Designing an Antibody Fv Against a DUF2442 Domain-Containing Protein

A tryptophan on a loop is the landmark of this site on the target, a DUF2442 domain-containing protein from Bacteroidales. The site also includes a leucine and another tryptophan near the N-terminus, along with a glutamate and an aspartate. Every structure and binding effect described here is computed, with nothing measured.

Target sequence: MLQLVWVTDAQYMGGYKIAVTFNDGKSKTVDLESHLTGQVLSPLKDLDLFRTFKVTGWTIEWANGSDIAPEFLYNC

Starting antibody Fv: VH: QVQLQQSGAEVKKPGSSVKVSCKASGGSINEQLTSWVRQAPGQGLEWMGGIILIIDFTNYAQKFQGRVTITADESTSTAYMELSSLRSEDTAVYYCAQHDFLDFSRTYWGKGTLVTVSS VL: SYVLTQPPSASGTPGQRVAISCSGSNSKLRYYIVHWYQQLPGAAPKLLIYSNDKRPSGVPDRFSGSNSGTSASLAISRLQSEDEADYYCAAFKRSRSITVFGGGTKVTVL

Backbone model:
């Protein structure tokens, strides 16, 4: 049922969309706009900050230190 | 239930190396985060590094970068921590700890391995 | 490198509430997942609170945790003699799988 997944690549697709590639070779474009809430993620509504994401080890991290779980990206 | 079985106490000379093992029984090491944490006598806990074998990912505390090597062997469910260029201040109990990667509520600790560095 | 600061000691009498703070060197604790560990004399550490405020099975509800984003706190209500131990906060940075421990707090039950 649950499979361990991690991010191998991430590419900006405009707006709040990121094309994410996972360890199983799957790729999908995730629109994060509705999920940028709360103390940690709401600052990412600033698109200049949003575009700072990069893969750090096994998931996506933004320049301010926020990150997101790979399984969230995989299942959303 | 996972149990972590660590190798026995060791006495080492300055300048040598030590390799401590941590065998997981009752669970898979492959998909777990295995961390190494040490505690010098009368001191607090100090994170040294960790490994997630399935993604071939390791990371080390900056203080130990260059002296510590953490590896794991899925076939024996065993993780290893090797610390080189030993000094007297490396005398400590060395713990392995294992976390469910997706569910931190399942954290297990080994009983510790005393490493004594003396001349 | 990130540094976590805890008071070196705390004390109370049975039945009292004791709180232990855990603050980061640059006040960015909101980007970390905070865990708390209890270490009884002579024993390995044991998970007490995970993911800021959650209790694993078997931990009494008199233990509670919080993370305000700038600091974390462990509270022990209805203090008991068995709670005499060292308590460590640990900040986990998920994307890098690194952990930083606080210096520990020795709780004494008077």
């Amino acid at each position: 049922m649950l499979q361990l997944v991690w991010v191998t690549d991430a590419q900006y697709m405009g707006g709040y969309k990121i094309a994410v590639t996972f360890n199983d070779g799957k790729s999908k474009t995730v629109d994060l706009e509705s999920h940028l809430t709360g103390q940690v993620l709401s600052p990412l509504k600033d698109l200049d900050l949003f575009r700072t994401f990069k893969v750090t080890g096994w998931t996506i991290e933004w320049a301010n230190g926020s990150d997101i779980a790979p399984e969230f990206l995989y299942n959303c | 239930q996972v149990q972590l079985q660590q190798s026995g106490a060791e006495v080492k000379k300055p300048g040598s190396s030590v390799k401590v093992s941590c065998k997981a029984s009752g669970g898979s090491i492959n998909e777990q985060l295995t961390s190494w944490v040490r505690q010098a006598p009368g001191q607090g806990l100090e994170w040294m590094g960790g490994i997630i074998l399935i993604i071939d990912f390791t990371n080390y505390a900056q203080k130990f970068q260059g002296r510590v090597t953490i590896t794991a062997d899925e076939s024996t469910s065993t993780a290893y921590m090797e610390l080189s260029s030993l000094r007297s201040e490396d005398t400590a109990v060395y713990y392995c700890a294992q976390h469910d990667f997706l569910d931190f509520s399942r954290t297990y600790w080994g009983k510790g391995t005393l490493v004594t560095v003396s001349s | 490198s990130y540094v976590l600061t805890q008071p070196p000691s705390a004390s109370g009498t049975p039945g009292q509430r004791v709180a232990i703070s855990c603050s980061g060197s640059n006040s960015k604790l909101r980007y970390y997942i905070v865990h708390w560990y209890q270490q009884l004399p002579g024993a390995a550490p044991k998970l007490l609170i995970y993911s800021n405020d959650k209790r694993p099975s078997g931990v009494p509800d008199r233990f509670s945790g919080s993370n305000s984003g700038t600091s974390a706190s462990l509270a022990i209500s209805r203090l008991q003699s068995e709670d005499e131990a060292d308590y460590y906060c640990a900040a986990f940075k998920r994307s890098r799988s690194i952990t930083v421990f606080g210096g520990g707090t020795k709780v004494t039950v008077l």

Binder residues are marked VH or VL and numbered sequentially along each chain, not by an antibody scheme. In the starting model, VH lies against target Leu4, Trp6 and Trp58, while VL meets target Gln39, Val40 and much of the loop from Trp58 to Ala69. Each trial alters the parent sequence, meaning the best design so far, and is compared with it.

Assume VL Tyr31 to Gly is introduced in CDR-L1. Is binding to the target predicted to drop?

Prediction: Yes, it drops. The tyrosine lies against target Val40, Asn64, Gly65 and Ser66, whereas the glycine variant cannot be placed reliably on the target. Removing the ring plausibly takes away a broad contact surface and loosens the loop. Tyrosine stays.

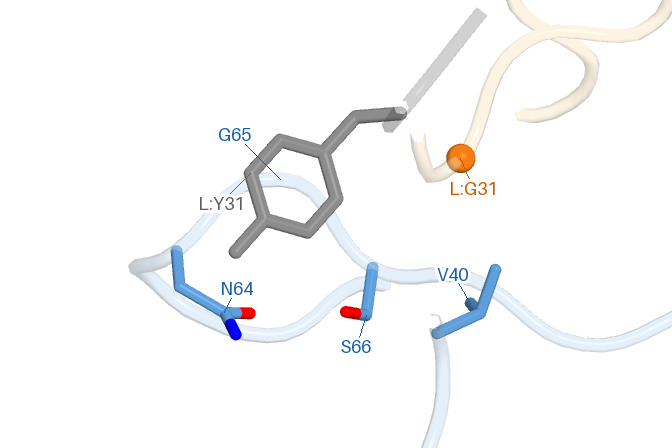
VL Tyr31 to Gly, with the old side chain in gray, the new residue in orange, and target Val40, Asn64, Gly65 and Ser66 in blue. These views use one predicted model apiece and draw its polar contacts as dashes; the text follows the consensus of the predictions, so the two can differ.

Is the computed effect of VH Ile55 to Met, in CDR-H2, on affinity positive, negative, or null?

Prediction: Positive. Isoleucine touches target Trp6 and Trp58, and methionine keeps these contacts while also reaching target Leu4. Its longer, unbranched side chain seems to fit this hydrophobic patch better, even though VL Ser95 loses a side-chain hydrogen bond to target Asp67. VH Met55 enters the parent sequence.

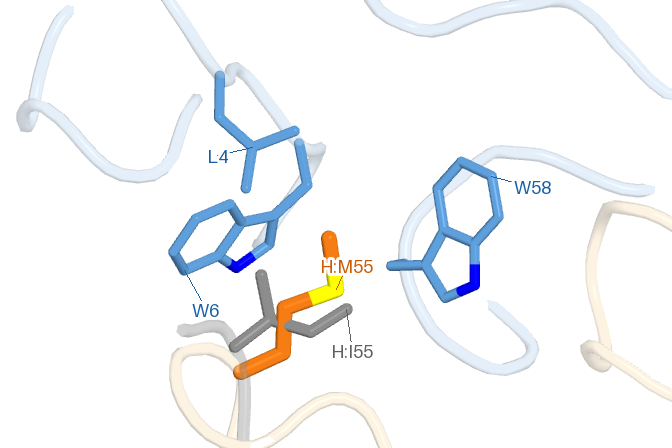
VH Ile55 to Met, with target Leu4, Trp6 and Trp58.

Up, down, or flat: where does modelled binding go after VL Ser95 to Ala, in CDR-L3?

Prediction: Flat. Alanine gives up serine's hydrogen bond to target Glu61, but it still rests against target Glu61 and Asp67 and keeps the backbone hydrogen bond to the latter. The hydroxyl appears to add little. With no gain, the parent sequence keeps serine.

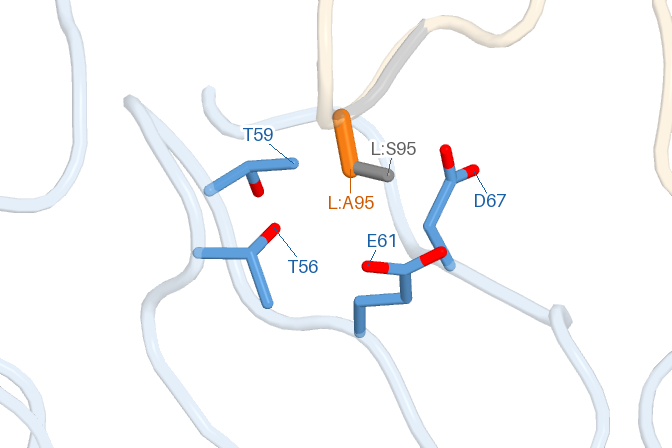
VL Ser95 to Ala, with target Thr56, Thr59, Glu61 and Asp67.

Would the VL Ser95 to Lys variant be expected to bind less well than the parent sequence?

Prediction: Yes, far less well. Serine sits against target Glu61 and Asp67, so a positive charge might look attractive, yet the lysine variant yields no trustworthy bound arrangement. Since alanine is tolerated, the likely problem is a lack of room for a long side chain. The substitution is discarded.

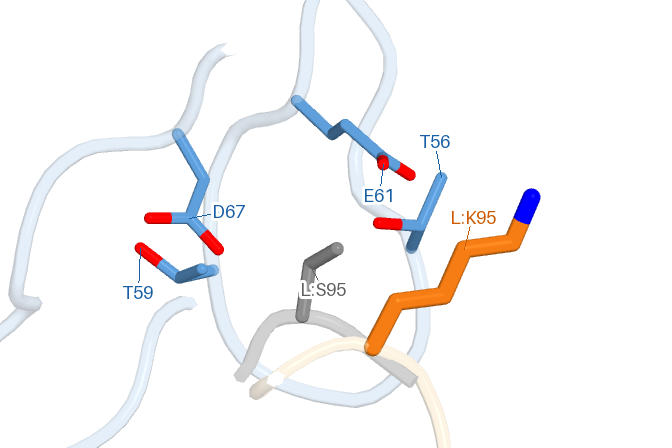
VL Ser95 to Lys, with target Thr56, Thr59, Glu61 and Asp67.

Does VH Phe101 to Leu, in CDR-H3, enhance predicted binding to the target?

Prediction: Yes, it does. Leucine touches target Leu4 and Trp58 just as phenylalanine does, and the new contacts arise elsewhere: VH Ile52 meets target Trp58, and VH Leu102 meets target Leu2 and Gln3. A smaller hydrophobic side chain may let its neighbours settle closer. VH Leu101 is carried forward.

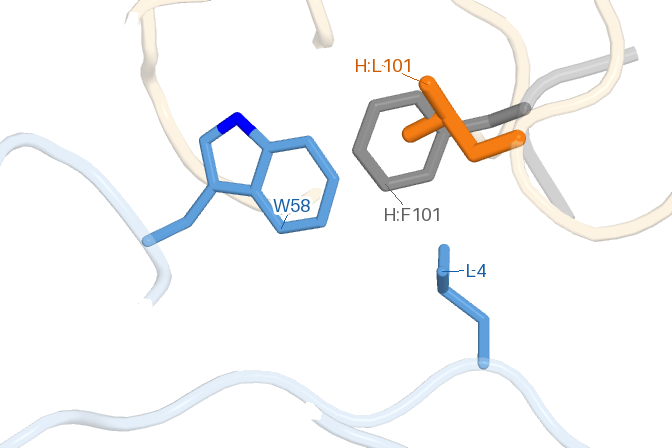
VH Phe101 to Leu, with target Leu4 and Trp58.

What consequence for target engagement would you predict if VL Ser95 to Ala is repeated in this new parent sequence?

Prediction: Probably no change. Serine now hydrogen bonds to target Thr56 as well as Glu61, and alanine can do neither. It does preserve the close fit against target Glu61 and Asp67 and the backbone bond to Asp67, again suggesting that size matters more than the hydroxyl. Serine remains.

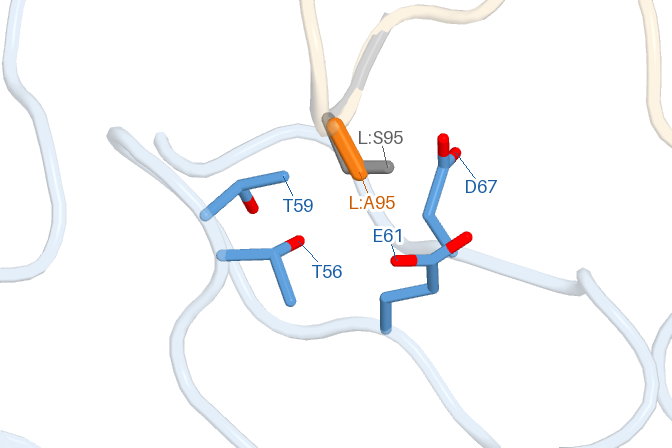
VL Ser95 to Ala, beside target Thr56, Thr59, Glu61 and Asp67.

Assume VH Ile54 to Val is introduced in CDR-H2. Is binding predicted to drop?

Prediction: No, it stays about level. Either branched hydrophobic side chain leans on target Trp6, so isoleucine's extra carbon seems dispensable. This trial leaves the parent sequence unchanged.

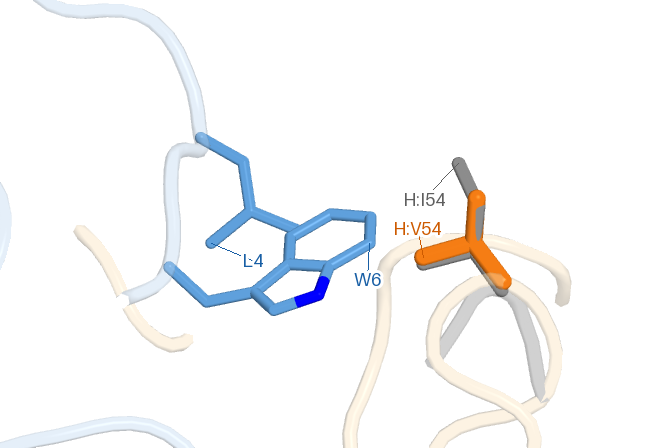
VH Ile54 to Val, with target Leu4 and Trp6.

Is the modelled effect of VL Arg94 to Phe, in CDR-L3, on affinity positive, negative, or null?

Prediction: Strongly negative. Arginine lies along target Trp58 and Ala69 and forms a salt bridge with target Asp67. Phenylalanine keeps that packing and the backbone hydrogen bond to target Trp58, and even reaches target Pro70, but it cannot pair with a charge. Elsewhere, VH Ile52 and Phe57 lose touch with target Trp58, and VL Ser95 trades a hydrogen bond to target Thr56 for one to Asp67. The missing salt bridge is a likely cause, perhaps compounded by these shifts. Arginine stays.

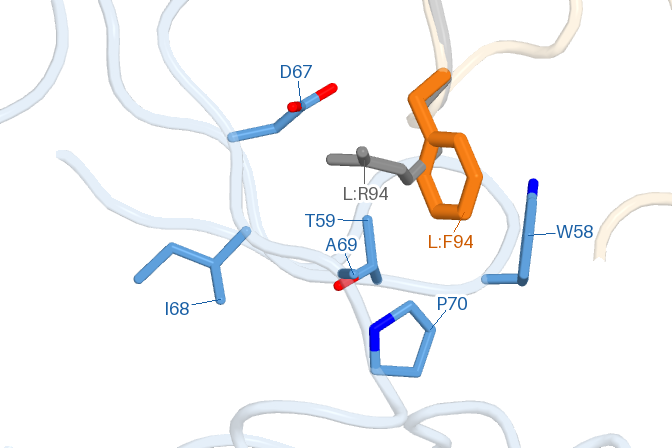
VL Arg94 to Phe, with target Trp58, Asp67, Ala69 and Pro70.

Up, down, or flat: where does computed binding go after VL Arg30 to Ile, in CDR-L1?

Prediction: Flat. Arginine both touches target Gln39 and hydrogen bonds to it, while isoleucine only touches it. Nonpolar contact apparently serves about as well here, but it brings no gain, and arginine is retained.

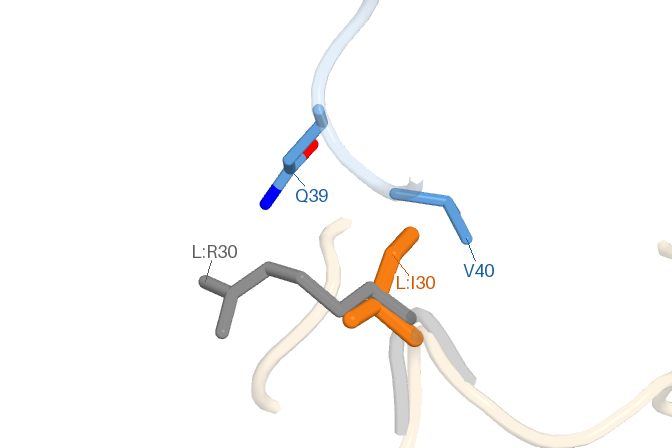
VL Arg30 to Ile, with target Gln39 and Val40.

Would the variant with VH Phe57 to Asn, in CDR-H2, be expected to bind less well than the parent sequence?

Prediction: No, it would bind better. Phenylalanine rests against target Gly57 and Trp58, whereas the smaller, polar asparagine only grazes Gly57. VH Ile52 also loses its contact with target Trp58. The contacts do not explain this gain. VH Asn57 joins the parent sequence.

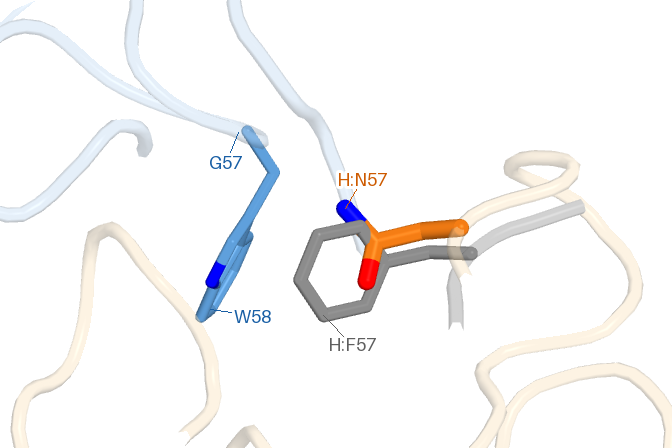
VH Phe57 to Asn, with target Gly57 and Trp58.

Does VH Glu31 to Tyr, in CDR-H1, enhance predicted binding?

Prediction: No, it greatly reduces it. An aromatic ring might seem a better partner than an acid for target Leu4, but both side chains touch that residue, and the contacts offer no reason for so large a loss. Glutamate is kept.

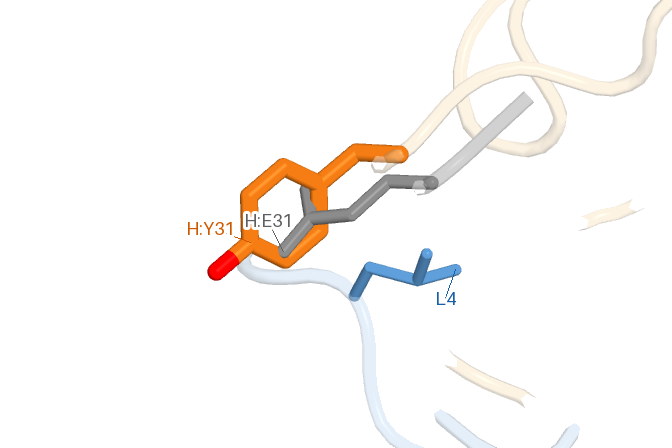
VH Glu31 to Tyr, with target Leu4.

What consequence for target engagement would you predict from VL Arg30 to Ser?

Prediction: Probably weaker engagement. In this parent sequence, arginine hydrogen bonds to target Gln39 and lies against both Gln39 and Val40. Serine scarcely reaches either, and VL Ser95 loses its hydrogen bond to target Thr56. Given the earlier tolerance of isoleucine, the position seems to need bulk more than charge. Arginine remains.

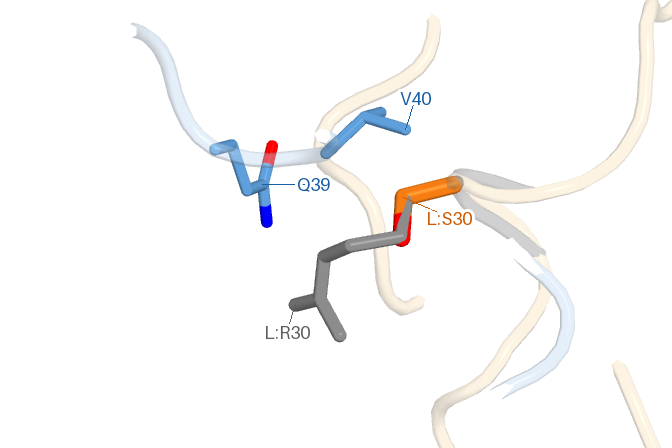
VL Arg30 to Ser, with target Gln39 and Val40.

Assume VL Lys93 to Arg is introduced in CDR-L3. Is binding predicted to drop?

Prediction: Yes, it drops. Lysine hydrogen bonds to the backbone of target Gly65 and forms a salt bridge with target Asp67. Arginine still touches Gly65, but it loses that hydrogen bond and pairs with target Glu61 instead. The charge is the same, so its placement probably matters, particularly as VL Arg96 already engages that glutamate. Lysine stays.

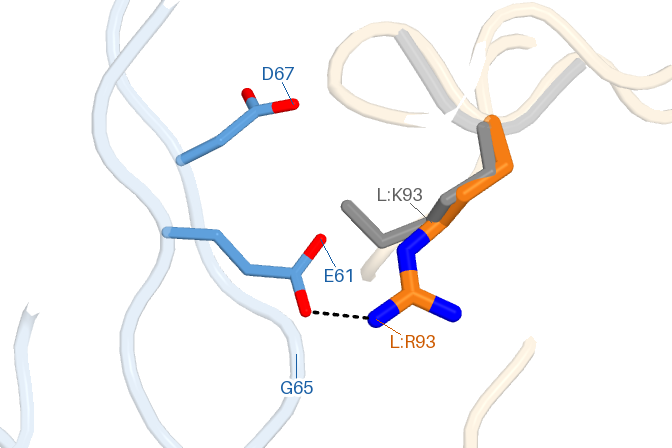
VL Lys93 to Arg, with target Glu61, Gly65 and Asp67.

Is the computed effect of VH Leu102 to Gly, in CDR-H3, on affinity positive, negative, or null?

Prediction: Negative. Leucine spans target Leu2, Gln3 and Leu4, while glycine makes no lasting contact, and neighbouring VH Leu101 also parts from target Leu4. Without a side chain here, the loop presumably has less hold on the target's N-terminal segment. The substitution is not kept.

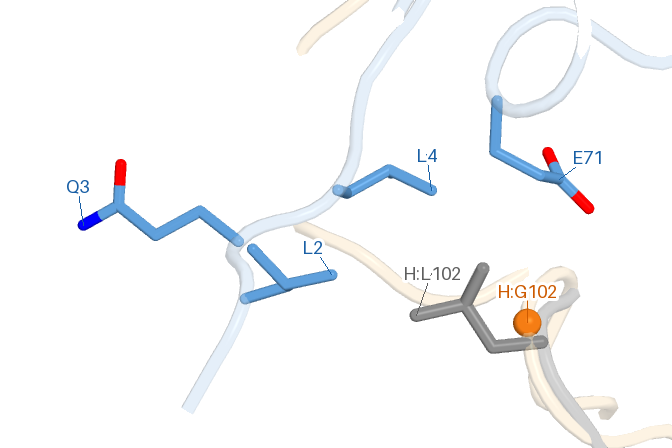
VH Leu102 to Gly, with target Leu2, Gln3, Leu4 and Glu71.

Up, down, or flat: where does modelled binding go after VL Arg96 to Tyr, in CDR-L3?

Prediction: Sharply down. Arginine touches target Thr56 and forms a salt bridge with target Glu61; tyrosine gives these up and lies against target Trp58. VL Arg94 gains a backbone hydrogen bond to target Asp67 but comes away from Trp58, while VL Lys93 loses packing with target Gly65, as does VH Met55 with target Leu4. Replacing the charge pair with a bulky ring seems to unsettle the wider interface. Arginine is retained.

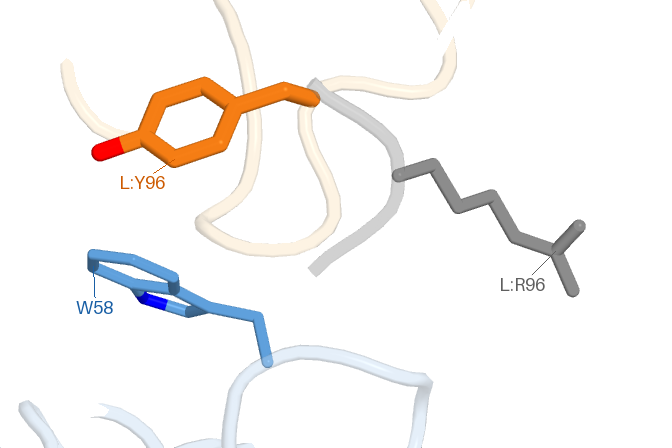
VL Arg96 to Tyr, with target Trp58 and the old binder laid onto the new pose.

Would the VL Tyr31 to Trp variant be expected to bind less well than the parent sequence?

Prediction: Yes, much less well. Tyrosine now hydrogen bonds to target Asn64, besides touching target Val40, Asn64, Gly65 and Ser66. Tryptophan loses that bond and the Val40 contact, and VL Ser95 switches a hydrogen bond from target Thr56 to Asp67. With glycine also disfavored, this surface appears to suit tyrosine's particular size and shape. Tyrosine stays.

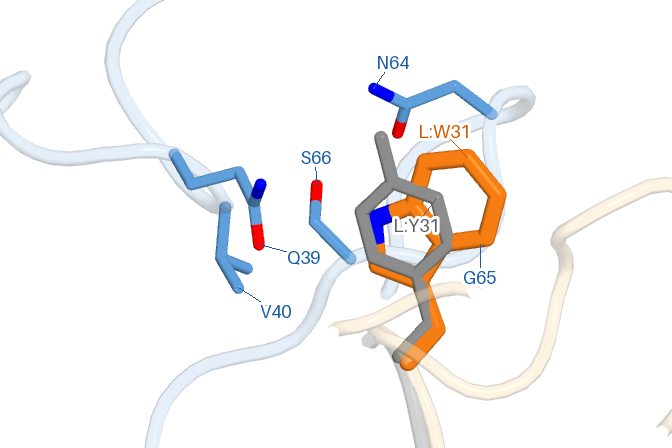
VL Tyr31 to Trp, with target Gln39, Val40, Asn64, Gly65 and Ser66.

Does VH Leu102 to Arg enhance predicted binding?

Prediction: No, binding is about the same. Arginine keeps leucine's contact with target Leu4 but not those with target Leu2 and Gln3. VH Leu101 parts from target Leu4, as in the glycine trial, so that loss alone seems affordable. Unlike glycine, arginine has a long aliphatic stem, which may stand in for leucine. The parent sequence is unchanged.

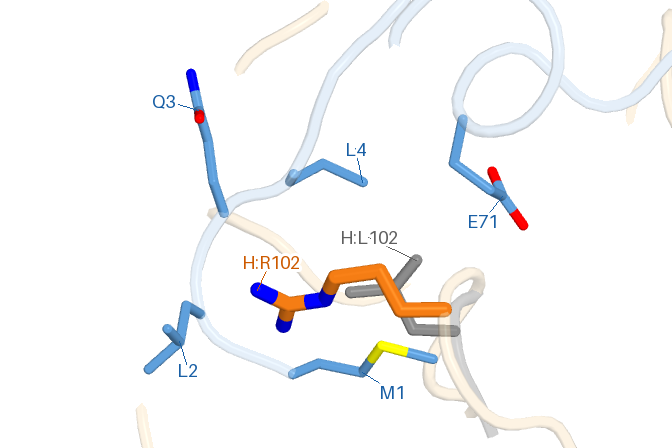
VH Leu102 to Arg, with target Met1, Leu2, Gln3, Leu4 and Glu71.

The best design overall carries VH Ile55 to Met, VH Phe57 to Asn and VH Phe101 to Leu, with VL unchanged. It is predicted to bind far better than the starting design, and its interface is modelled with confidence.

Final sequence: VH: QVQLQQSGAEVKKPGSSVKVSCKASGGSINEQLTSWVRQAPGQGLEWMGGIILIMDNTNYAQKFQGRVTITADESTSTAYMELSSLRSEDTAVYYCAQHDLLDFSRTYWGKGTLVTVSS VL: SYVLTQPPSASGTPGQRVAISCSGSNSKLRYYIVHWYQQLPGAAPKLLIYSNDKRPSGVPDRFSGSNSGTSASLAISRLQSEDEADYYCAAFKRSRSITVFGGGTKVTVL

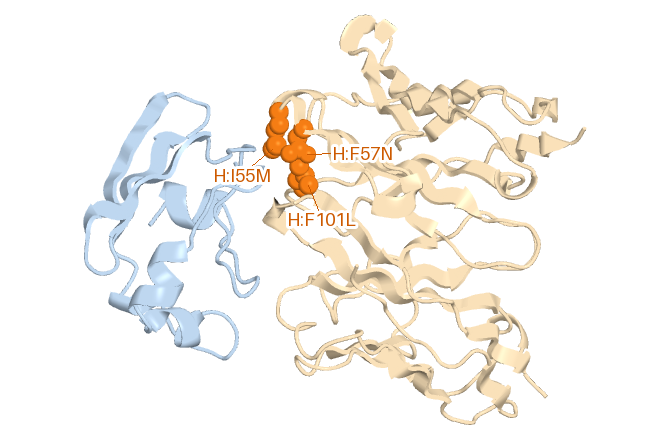
The whole final complex, with the target in pale blue, the binder in pale orange and the side chains that differ from the start as orange spheres.

What, then, does this target want from a binder? Along its acidic loop, the predictions favor precisely placed positive charges: VL Lys93 and Arg94 at target Asp67, and VL Arg96 at target Glu61. Among them, VL position 95 does best small, as serine or alanine. In CDR-L1, they favor VL Tyr31 against target Val40 and Asn64 through Ser66, and a side chain at VL position 30 large enough to rest on target Gln39, such as arginine or isoleucine.

Over target Leu4, Trp6 and Trp58, the predictions favor nonaromatic hydrophobic side chains: VH Met55, VH Leu101, and isoleucine or valine at VH position 54. VH position 102 appears to need a side chain that reaches target Leu4, as leucine and arginine do. VH Asn57 and Glu31 are also preferred, for reasons the contacts leave open.

The changes to avoid, on these predictions, are aromatic replacements for the CDR-L3 arginines, arginine at VL position 93, lysine at VL position 95, and very small residues at VL positions 30 and 31 or VH position 102. Extra aromatic bulk is no shortcut either, since tryptophan at VL position 31 and tyrosine at VH position 31 each bring a large predicted loss in binding.